# Fitting a minibinder to the helical face of YerC/YecD

The binder covered a mostly helical patch of YerC/YecD, a bacterial TrpR-like protein, where a tyrosine and several threonines lay among positively charged arginines. All structures and outcomes here are model predictions, untested by experiment.

Target: MAESVTEPRVGGPEDVMALCEALLTLRDGEEMRRFLRDLTTPGEMQALAERWRVARLLAEGEKSYREISADTGVSTTTVTRVARFLTQEEHQGYRLVLDRLKEQG

Starting binder, 87 residues: GLSDEEENEFKMEVVAYAEELEPEMIEILAGIYGLSPSEVSAATDLFFARVDYILETVEDVEEAIEAAREAAAEVIEIAIREKRRRQ

Backbone model:
């Protein structure tokens, strides 16, 4: 970025990476649940949990977007957005975690 | 009708286009018209609610994409009008 740019807004790339590093210190699901609870509103937590459930259902490959939407109550647009991240986005965070969980089971 | 795979492909194409419109809407609303983060969020929520309606009522990709463009423009106008009324 150019030197003339003012101080980046809170929540920019450095703050995101600091959050990621904090998450890496957590040792189990109970510690993770506590930290996520402090970070989020109930609605934000619900939205995150919903997207992860949708990602898992999409990865099973048994249901259409419409069926997943009906079964979960999550909008078709949101299901489709999760599907884009699962199949087309280069970051592949959902795939990474799904693959690791599959190795544990 | 369309097969499940054809419906999924249709939806993915339309949603991909809608997601490309979102940052442009945000720049207009926040960057040009100075709407607050909460006002911008309300506008983008309304836009994607319109996209849900398009996905349920339109079967042609090009028609759906045009409807999404029109929805984005209408939502921008609504959000700007709402801001002016509050001032």
């Amino acid at each position: 970025m150019a030197e003339s740019v003012t101080e980046p807004r809170v929540g920019g790339p450095e703050d995101v990476m600091a959050l990621c590093e904090a998450l890496l210190t957590l040792r189990d699901g109970e510690e993770m649940r506590r930290f996520l609870r402090d970070l989020t509103t109930p609605g934000e937590m619900q939205a995150l949990a919903e997207r992860w459930r949708v990602a898992r259902l999409l990865a099973e490959g048994e249901k259409s977007y419409r069926e997943i939407s009906a079964d979960t109550g999550v909008s078709t647009t949101t299901v489709t957005r999760v599907a884009r991240f699962l199949t087309q986005e280069e970051h592949q965070g959902y795939r990474l975690v799904l693959d690791r969980l599959k190795e544990q089971g | 009708g369309l097969s499940d795979e054809e419906e999924n492909e249709f939806k993915m194409e339309v949603v991909a286009y809608a997601e490309e419109l979102e940052p442009e809407m945000i720049e207009i609303l926040a960057g040009i018209y100075g709407l607050s983060p909460s006002e911008v969020s309300a506008a983008t929520d309304l836009f994607f609610a319109r996209v849900d309606y398009i996905l349920e009522t339109v079967e042609d990709v090009e028609e759906a994409i045009e409807a999404a463009r029109e929805a984005a423009a209408e939502v921008i106008e609504i959000a700007i009008r709402e801001k002016r009324r509050r001032q």

Each variant was built on the best design so far, called the reference. Changes always refer to the binder.

## The two contact helices

The first variant combined D to Q at position 4, M to Y at 12, L to I at 55 and E to M at 56. D4 had paired with the target's R66, M12 had packed against Y65, A83, R84 and Q88, and the other two had grazed T76. The set was classed as lowering predicted affinity. No reliable pose emerged, leaving the cause open.

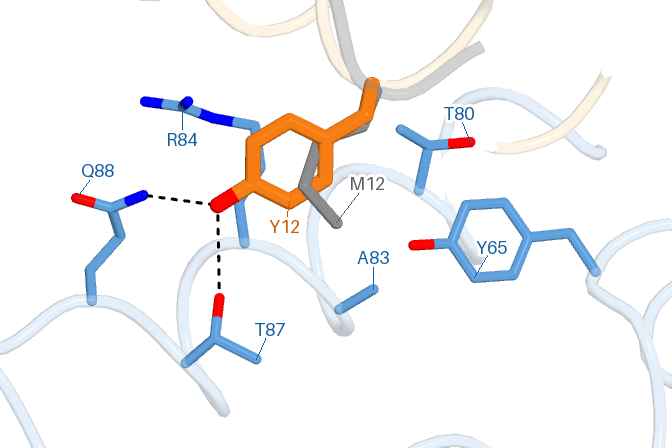
M to Y at position 12 near the target's Y65, A83 and R84, with the old side chain gray, the new one orange and target residues blue. These views use one predicted model apiece and draw its polar contacts as dashes; only those that persist from model to model count as bonds in the text.

Next came E to M at position 7, E to Q at 19, E to M at 22 and D to E at 52. The glutamates had formed salt bridges with the target's R66, R81 and R84, while D52 hydrogen-bonded to T77. Modelled binding was weaker, with no settled pose. Removing negative charges opposite arginines plausibly contributed.

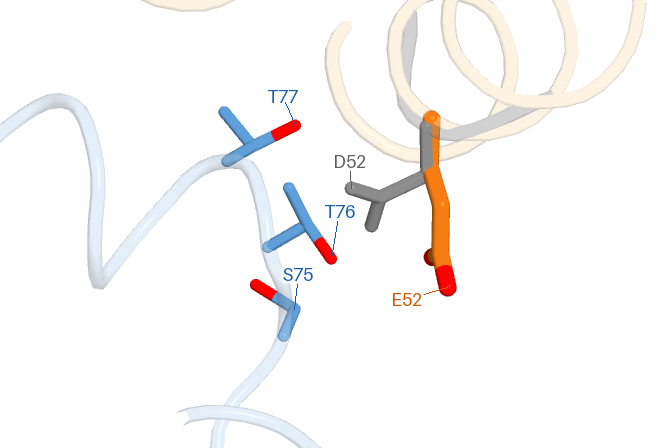
D to E at position 52, overlaid on the earlier pose beside the target's T76 and T77.

D to Y at position 4 and A to W at 16 replaced residues touching the target's R66 and R84, respectively. Against the reference, this pair was predicted to bind worse. Its placement was uncertain, but lost charge or added bulk could have been responsible.

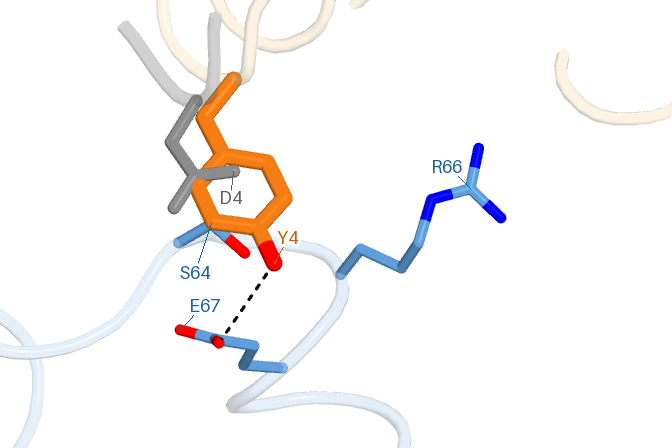
D to Y at position 4 near the target's S64, R66 and E67.

Another variant carried N to V at position 8, A to E at 16, E to V at 22 and F to H at 48. N8 had hydrogen-bonded to the target's Y65 backbone, A16 had touched R84, E22 had paired with R81, and F48 had rested on T77 and R81. The computed grip was looser, and no dependable pose resulted. Valine could reproduce neither of those polar interactions, a possible cost.

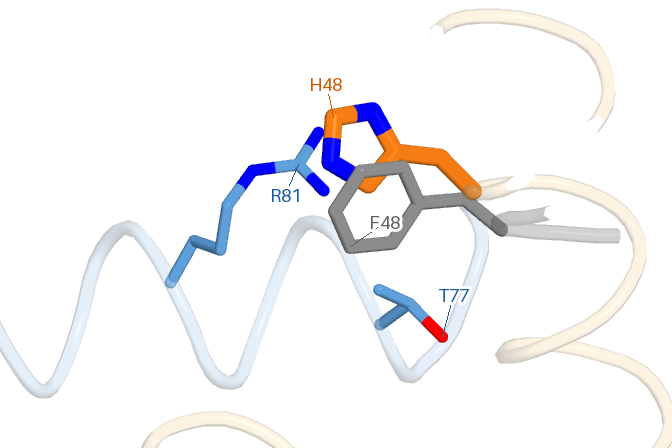
F to H at position 48 beside the target's T77 and R81.

A to G at position 16 and L to A at 55 trimmed side chains that met the target's R84 and brushed T76 and T77. With both in place, predicted affinity fell. The complex was too uncertain to show why.

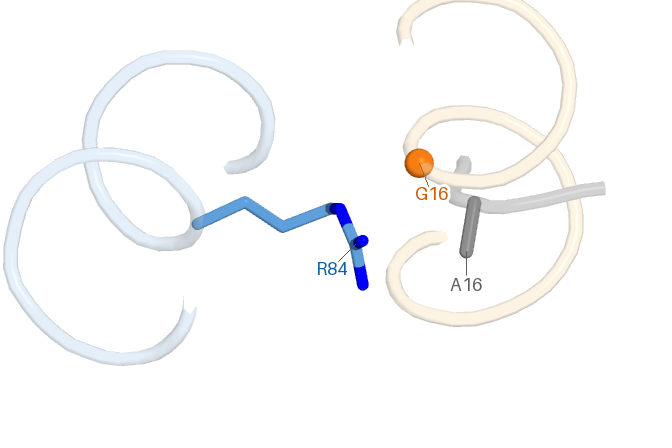
A to G at position 16 opposite the target's R84.

N to Y at position 8 and A to W at 16 put large rings where smaller residues had met the target's Y65 and R84. According to the model, they probably impaired binding. No clear pose formed, and crowding was one possible reason.

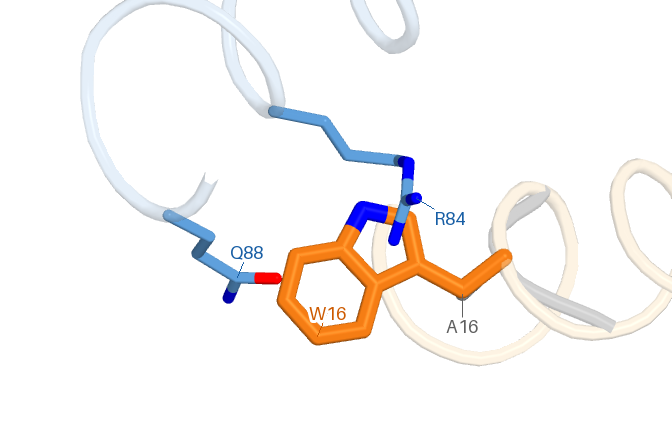
A to W at position 16, overlaid on the earlier pose near the target's R84 and Q88.

M to L at position 12 came with F to W at 48. The methionine had contacted the target's Y65, A83, R84 and Q88, and the phenylalanine T77 and R81. This pair was predicted to enhance affinity and became the reference. L12 kept those contacts except Q88, while W48 kept both partners. Leucine's lower flexibility or tryptophan's broader ring may have improved the fit.

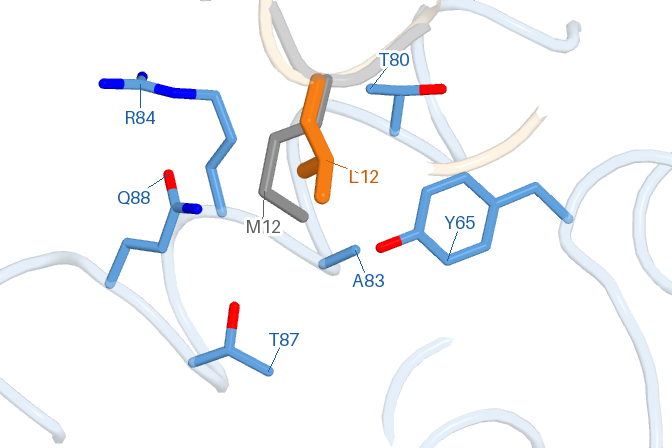
M to L at position 12 among the target's Y65, A83, R84 and Q88.

## Around the target's Y65 and R66

N to H at position 8 and K to N at 11 altered the hydrogen-bond partner of the target's Y65 and a lysine lying across Y65, T76 and T80. Predicted binding was far weaker, without a trustworthy pose. Asparagine may have been too short and polar to cover that patch.

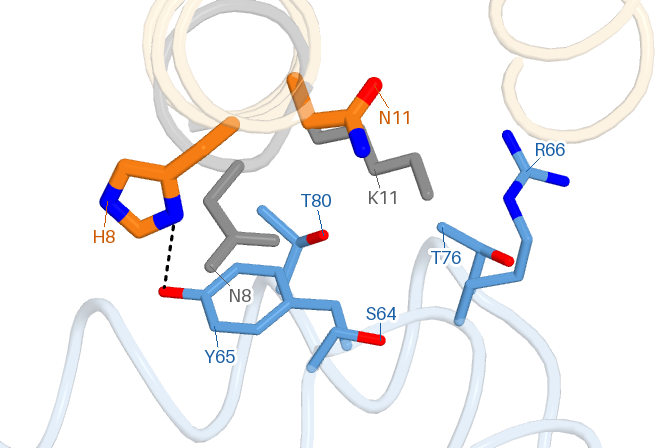
N to H at position 8 and K to N at 11 near the target's Y65, T76 and T80.

N to L at position 8 was paired with V to S at 51, whose valine had packed on the target's T77. This variant was expected to bind worse than the reference, and could not be placed with confidence. Leucine's side chain could not replace N8's hydrogen bond to Y65, and serine offered less nonpolar surface, so either might have mattered.

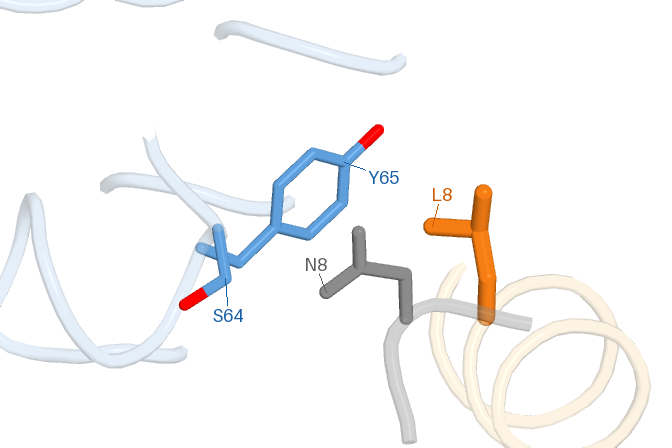
N to L at position 8 beside the target's S64 and Y65.

The following variant joined N to E at position 8, A to G at 16, G to E at 31 and L to V at 55. N8 had bonded to the target's Y65, A16 had touched R84, G31 had lacked a steady partner, and L55 now lay against T76 and T77. The modelled hold was tighter, and all four were kept.

E8 preserved the backbone hydrogen bond, while G16 and V55 made only faint contact. New salt bridges linked the binder's E31 to the target's R9 and the binder's E56 to the target's R66. Better charge matching was a likely contributor, though no change was isolated.

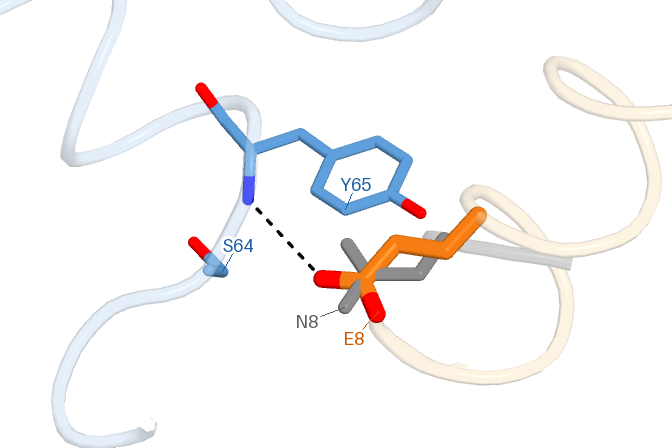
N to E at position 8 beside the target's S64 and Y65.

D to V at position 4 and K to L at 11 followed. D4 had been touching the target's S64, while K11 met T80 and sat near the similarly charged R66. Predicted affinity rose, making this the reference. V4 only skimmed S64, but L11 spread over Y65, T76 and T80. Swapping a repelled charge for nonpolar packing seemed the likelier explanation.

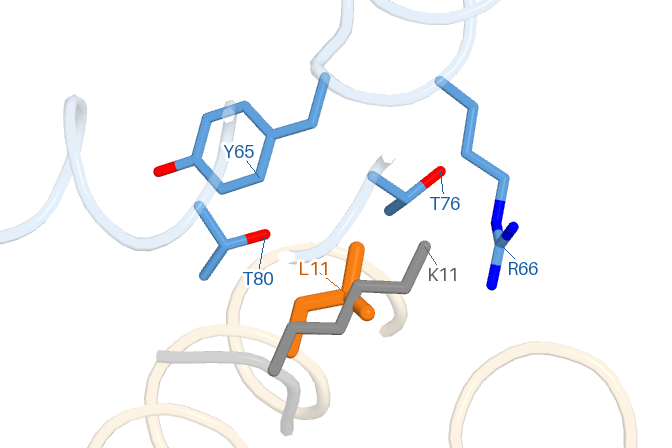
K to L at position 11 among the target's Y65, R66, T76 and T80.

E to S at position 7 and D to W at 52 replaced a salt bridge to the target's R66 and a hydrogen bond to T77. The model suggested severely impaired binding and gave no convincing pose. Serine lacked the charge, and tryptophan was probably too bulky for aspartate's place.

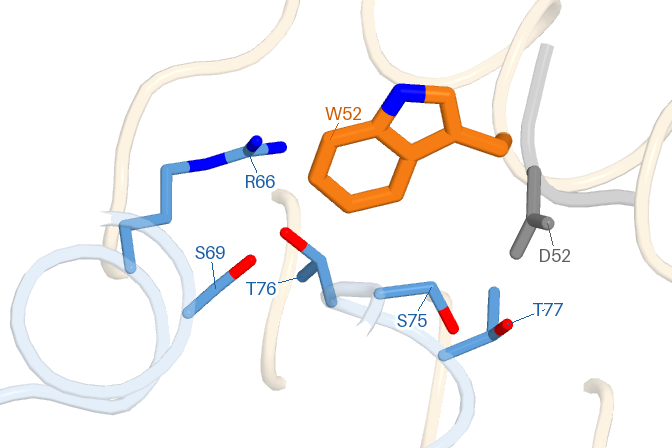
D to W at position 52, overlaid on the earlier pose near the target's S75, T76 and T77.

L to V at position 11 and L to Y at 12 changed two leucines that shared the target's Y65, with L11 also on T76 and T80, and L12 on R84. The prediction was reduced affinity. V11 reached only T80, while Y12 kept R84 and hydrogen-bonded to T87. Both had left Y65, and the new bond apparently could not make up for the lost packing.

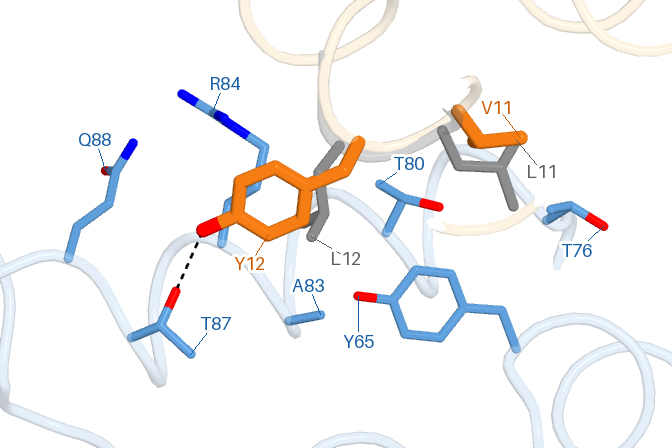
L to V at position 11 and L to Y at 12 near the target's Y65, T80, R84 and T87.

E to D at position 7 shortened a partner of the target's R66, while A to R at 30 replaced a residue with no steady contact. Computed binding was stronger, and both were carried forward. D7 retained the salt bridge, and the binder's L11 gained contact with R66, perhaps reflecting a snugger fit. R30 sat near the target's like-charged R9, so the contacts did not fully explain the gain.

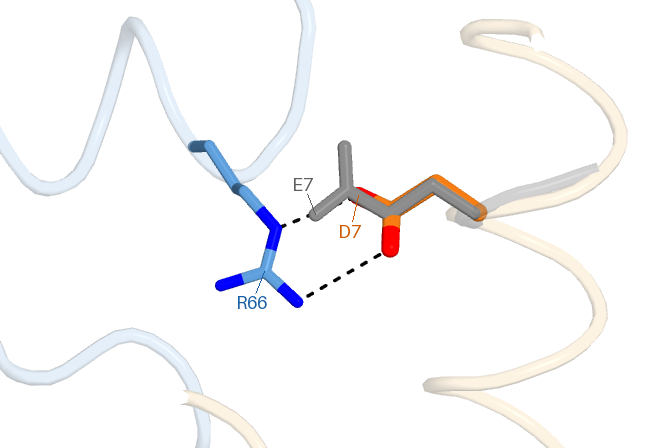
E to D at position 7 beside the target's R66.

## Along the threonines and their flanking arginines

Another set comprised E to R at position 9, E to S at 19, E to A at 56 and E to R at 66. The binder's E9 and E66 had no steady partners, E19 bridged the target's R81 and R84, and E56 engaged the target's R66 and T76. It was predicted to bind about equally well, so the reference stayed. S19 and A56 lost their salt bridges, the new arginines found no lasting contact, and the binder's D52 regained a hydrogen bond to the target's T77 backbone. Why the losses cost so little was unclear.

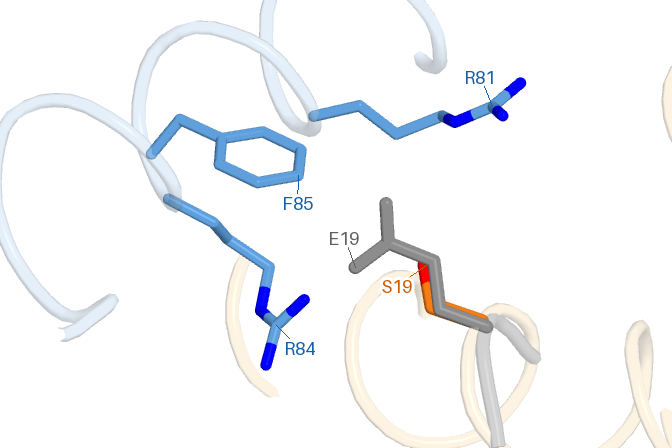
E to S at position 19 near the target's R81 and R84.

V to F at position 15 and E to I at 56 replaced a valine nestled against the target's T77, T80 and R81 and the glutamate bonded to R66 and T76. The modelled hold was much looser. F15 traded T77 for R84, I56 hardly reached R66, and the binder's E19, E22 and W48 all lost interactions with R81. Since the previous variant had tolerated losing E56, the bulky ring was the stronger suspect.

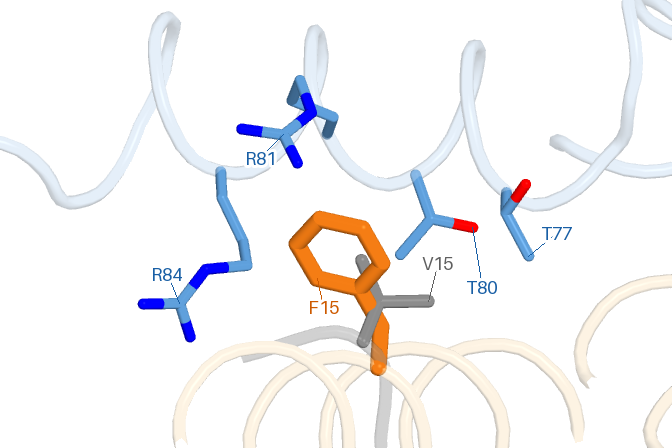
V to F at position 15 among the target's T77, T80, R81 and R84.

E to D at position 56 shortened that same partner of the target's R66 and T76, alongside K to H at 83, which had no steady contact. Predicted affinity held, and the reference was unchanged. D56 kept the salt bridge but dropped the T76 hydrogen bond, suggesting that bond was dispensable. H83 stayed out of the interface.

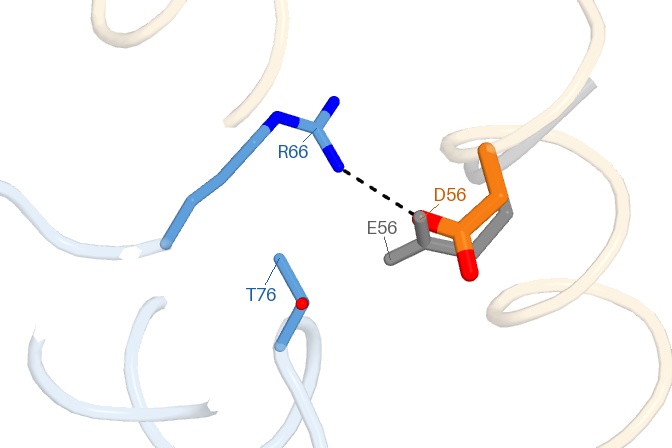
E to D at position 56 near the target's R66 and T76.

E to F at position 8, F to N at 10, L to Y at 11 and L to W at 12 remade a stretch of the first helix. E8, L11 and L12 had all met the target's Y65, and F10 had grazed R66. The model pointed to badly impaired binding, with no credible pose. Three large rings probably crowded Y65, and phenylalanine could not supply E8's hydrogen bond.

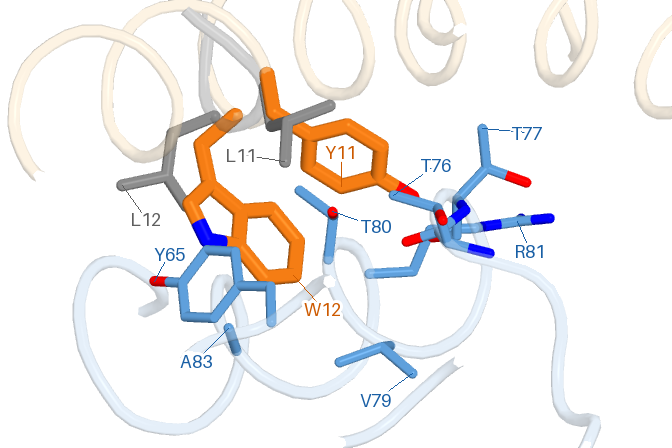
L to Y at position 11 and L to W at 12, overlaid on the earlier pose near the target's Y65, T76 and T80.

## The whole interface

The best design was the reference that acquired D7 and R30. It had a confidently modelled interface and was predicted to bind far better than the start.

Final binder: GLSVEEDEEFLLEVVGYAEELEPEMIEILREIYGLSPSEVSAATDLFWARVDYIVETVEDVEEAIEAAREAAAEVIEIAIREKRRRQ

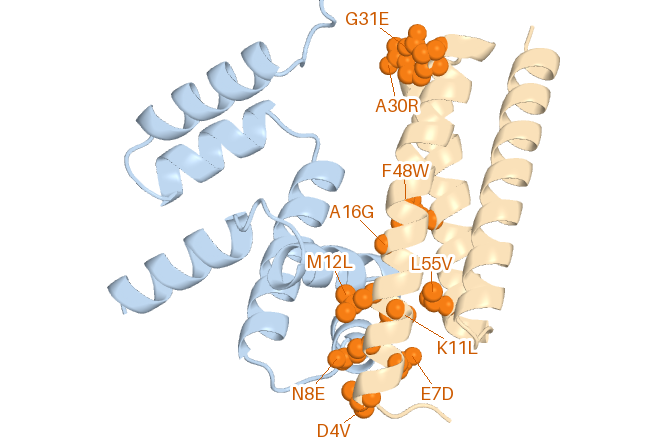
The final complex, with the target pale blue, the binder pale orange and side chains that differ from the start as orange spheres.

Most changes were made in groups, so individual preferences remain inferences. The predictions favored a compact nonpolar center: leucines at binder positions 11 and 12 against the target's Y65, valine at 15 against T77, T80 and R81, and tryptophan at 48 with valines at 51 and 55 around T77. They also favored hydrogen-bonding side chains, glutamate at 8 for the target's Y65 backbone and aspartate at 52 for T77.

Around that center, the predictions favored acidic residues facing the target's arginines: binder position 7 for R66, 22 for R81 and 31 for R9. The salt bridges from 19 and 56 appeared more negotiable. The things to avoid, by these predictions, were large rings at binder positions 8, 11, 12, 15, 16 and 52, nonpolar residues at 8, a short side chain at 11, and stripping several arginine partners together with the one at position 7.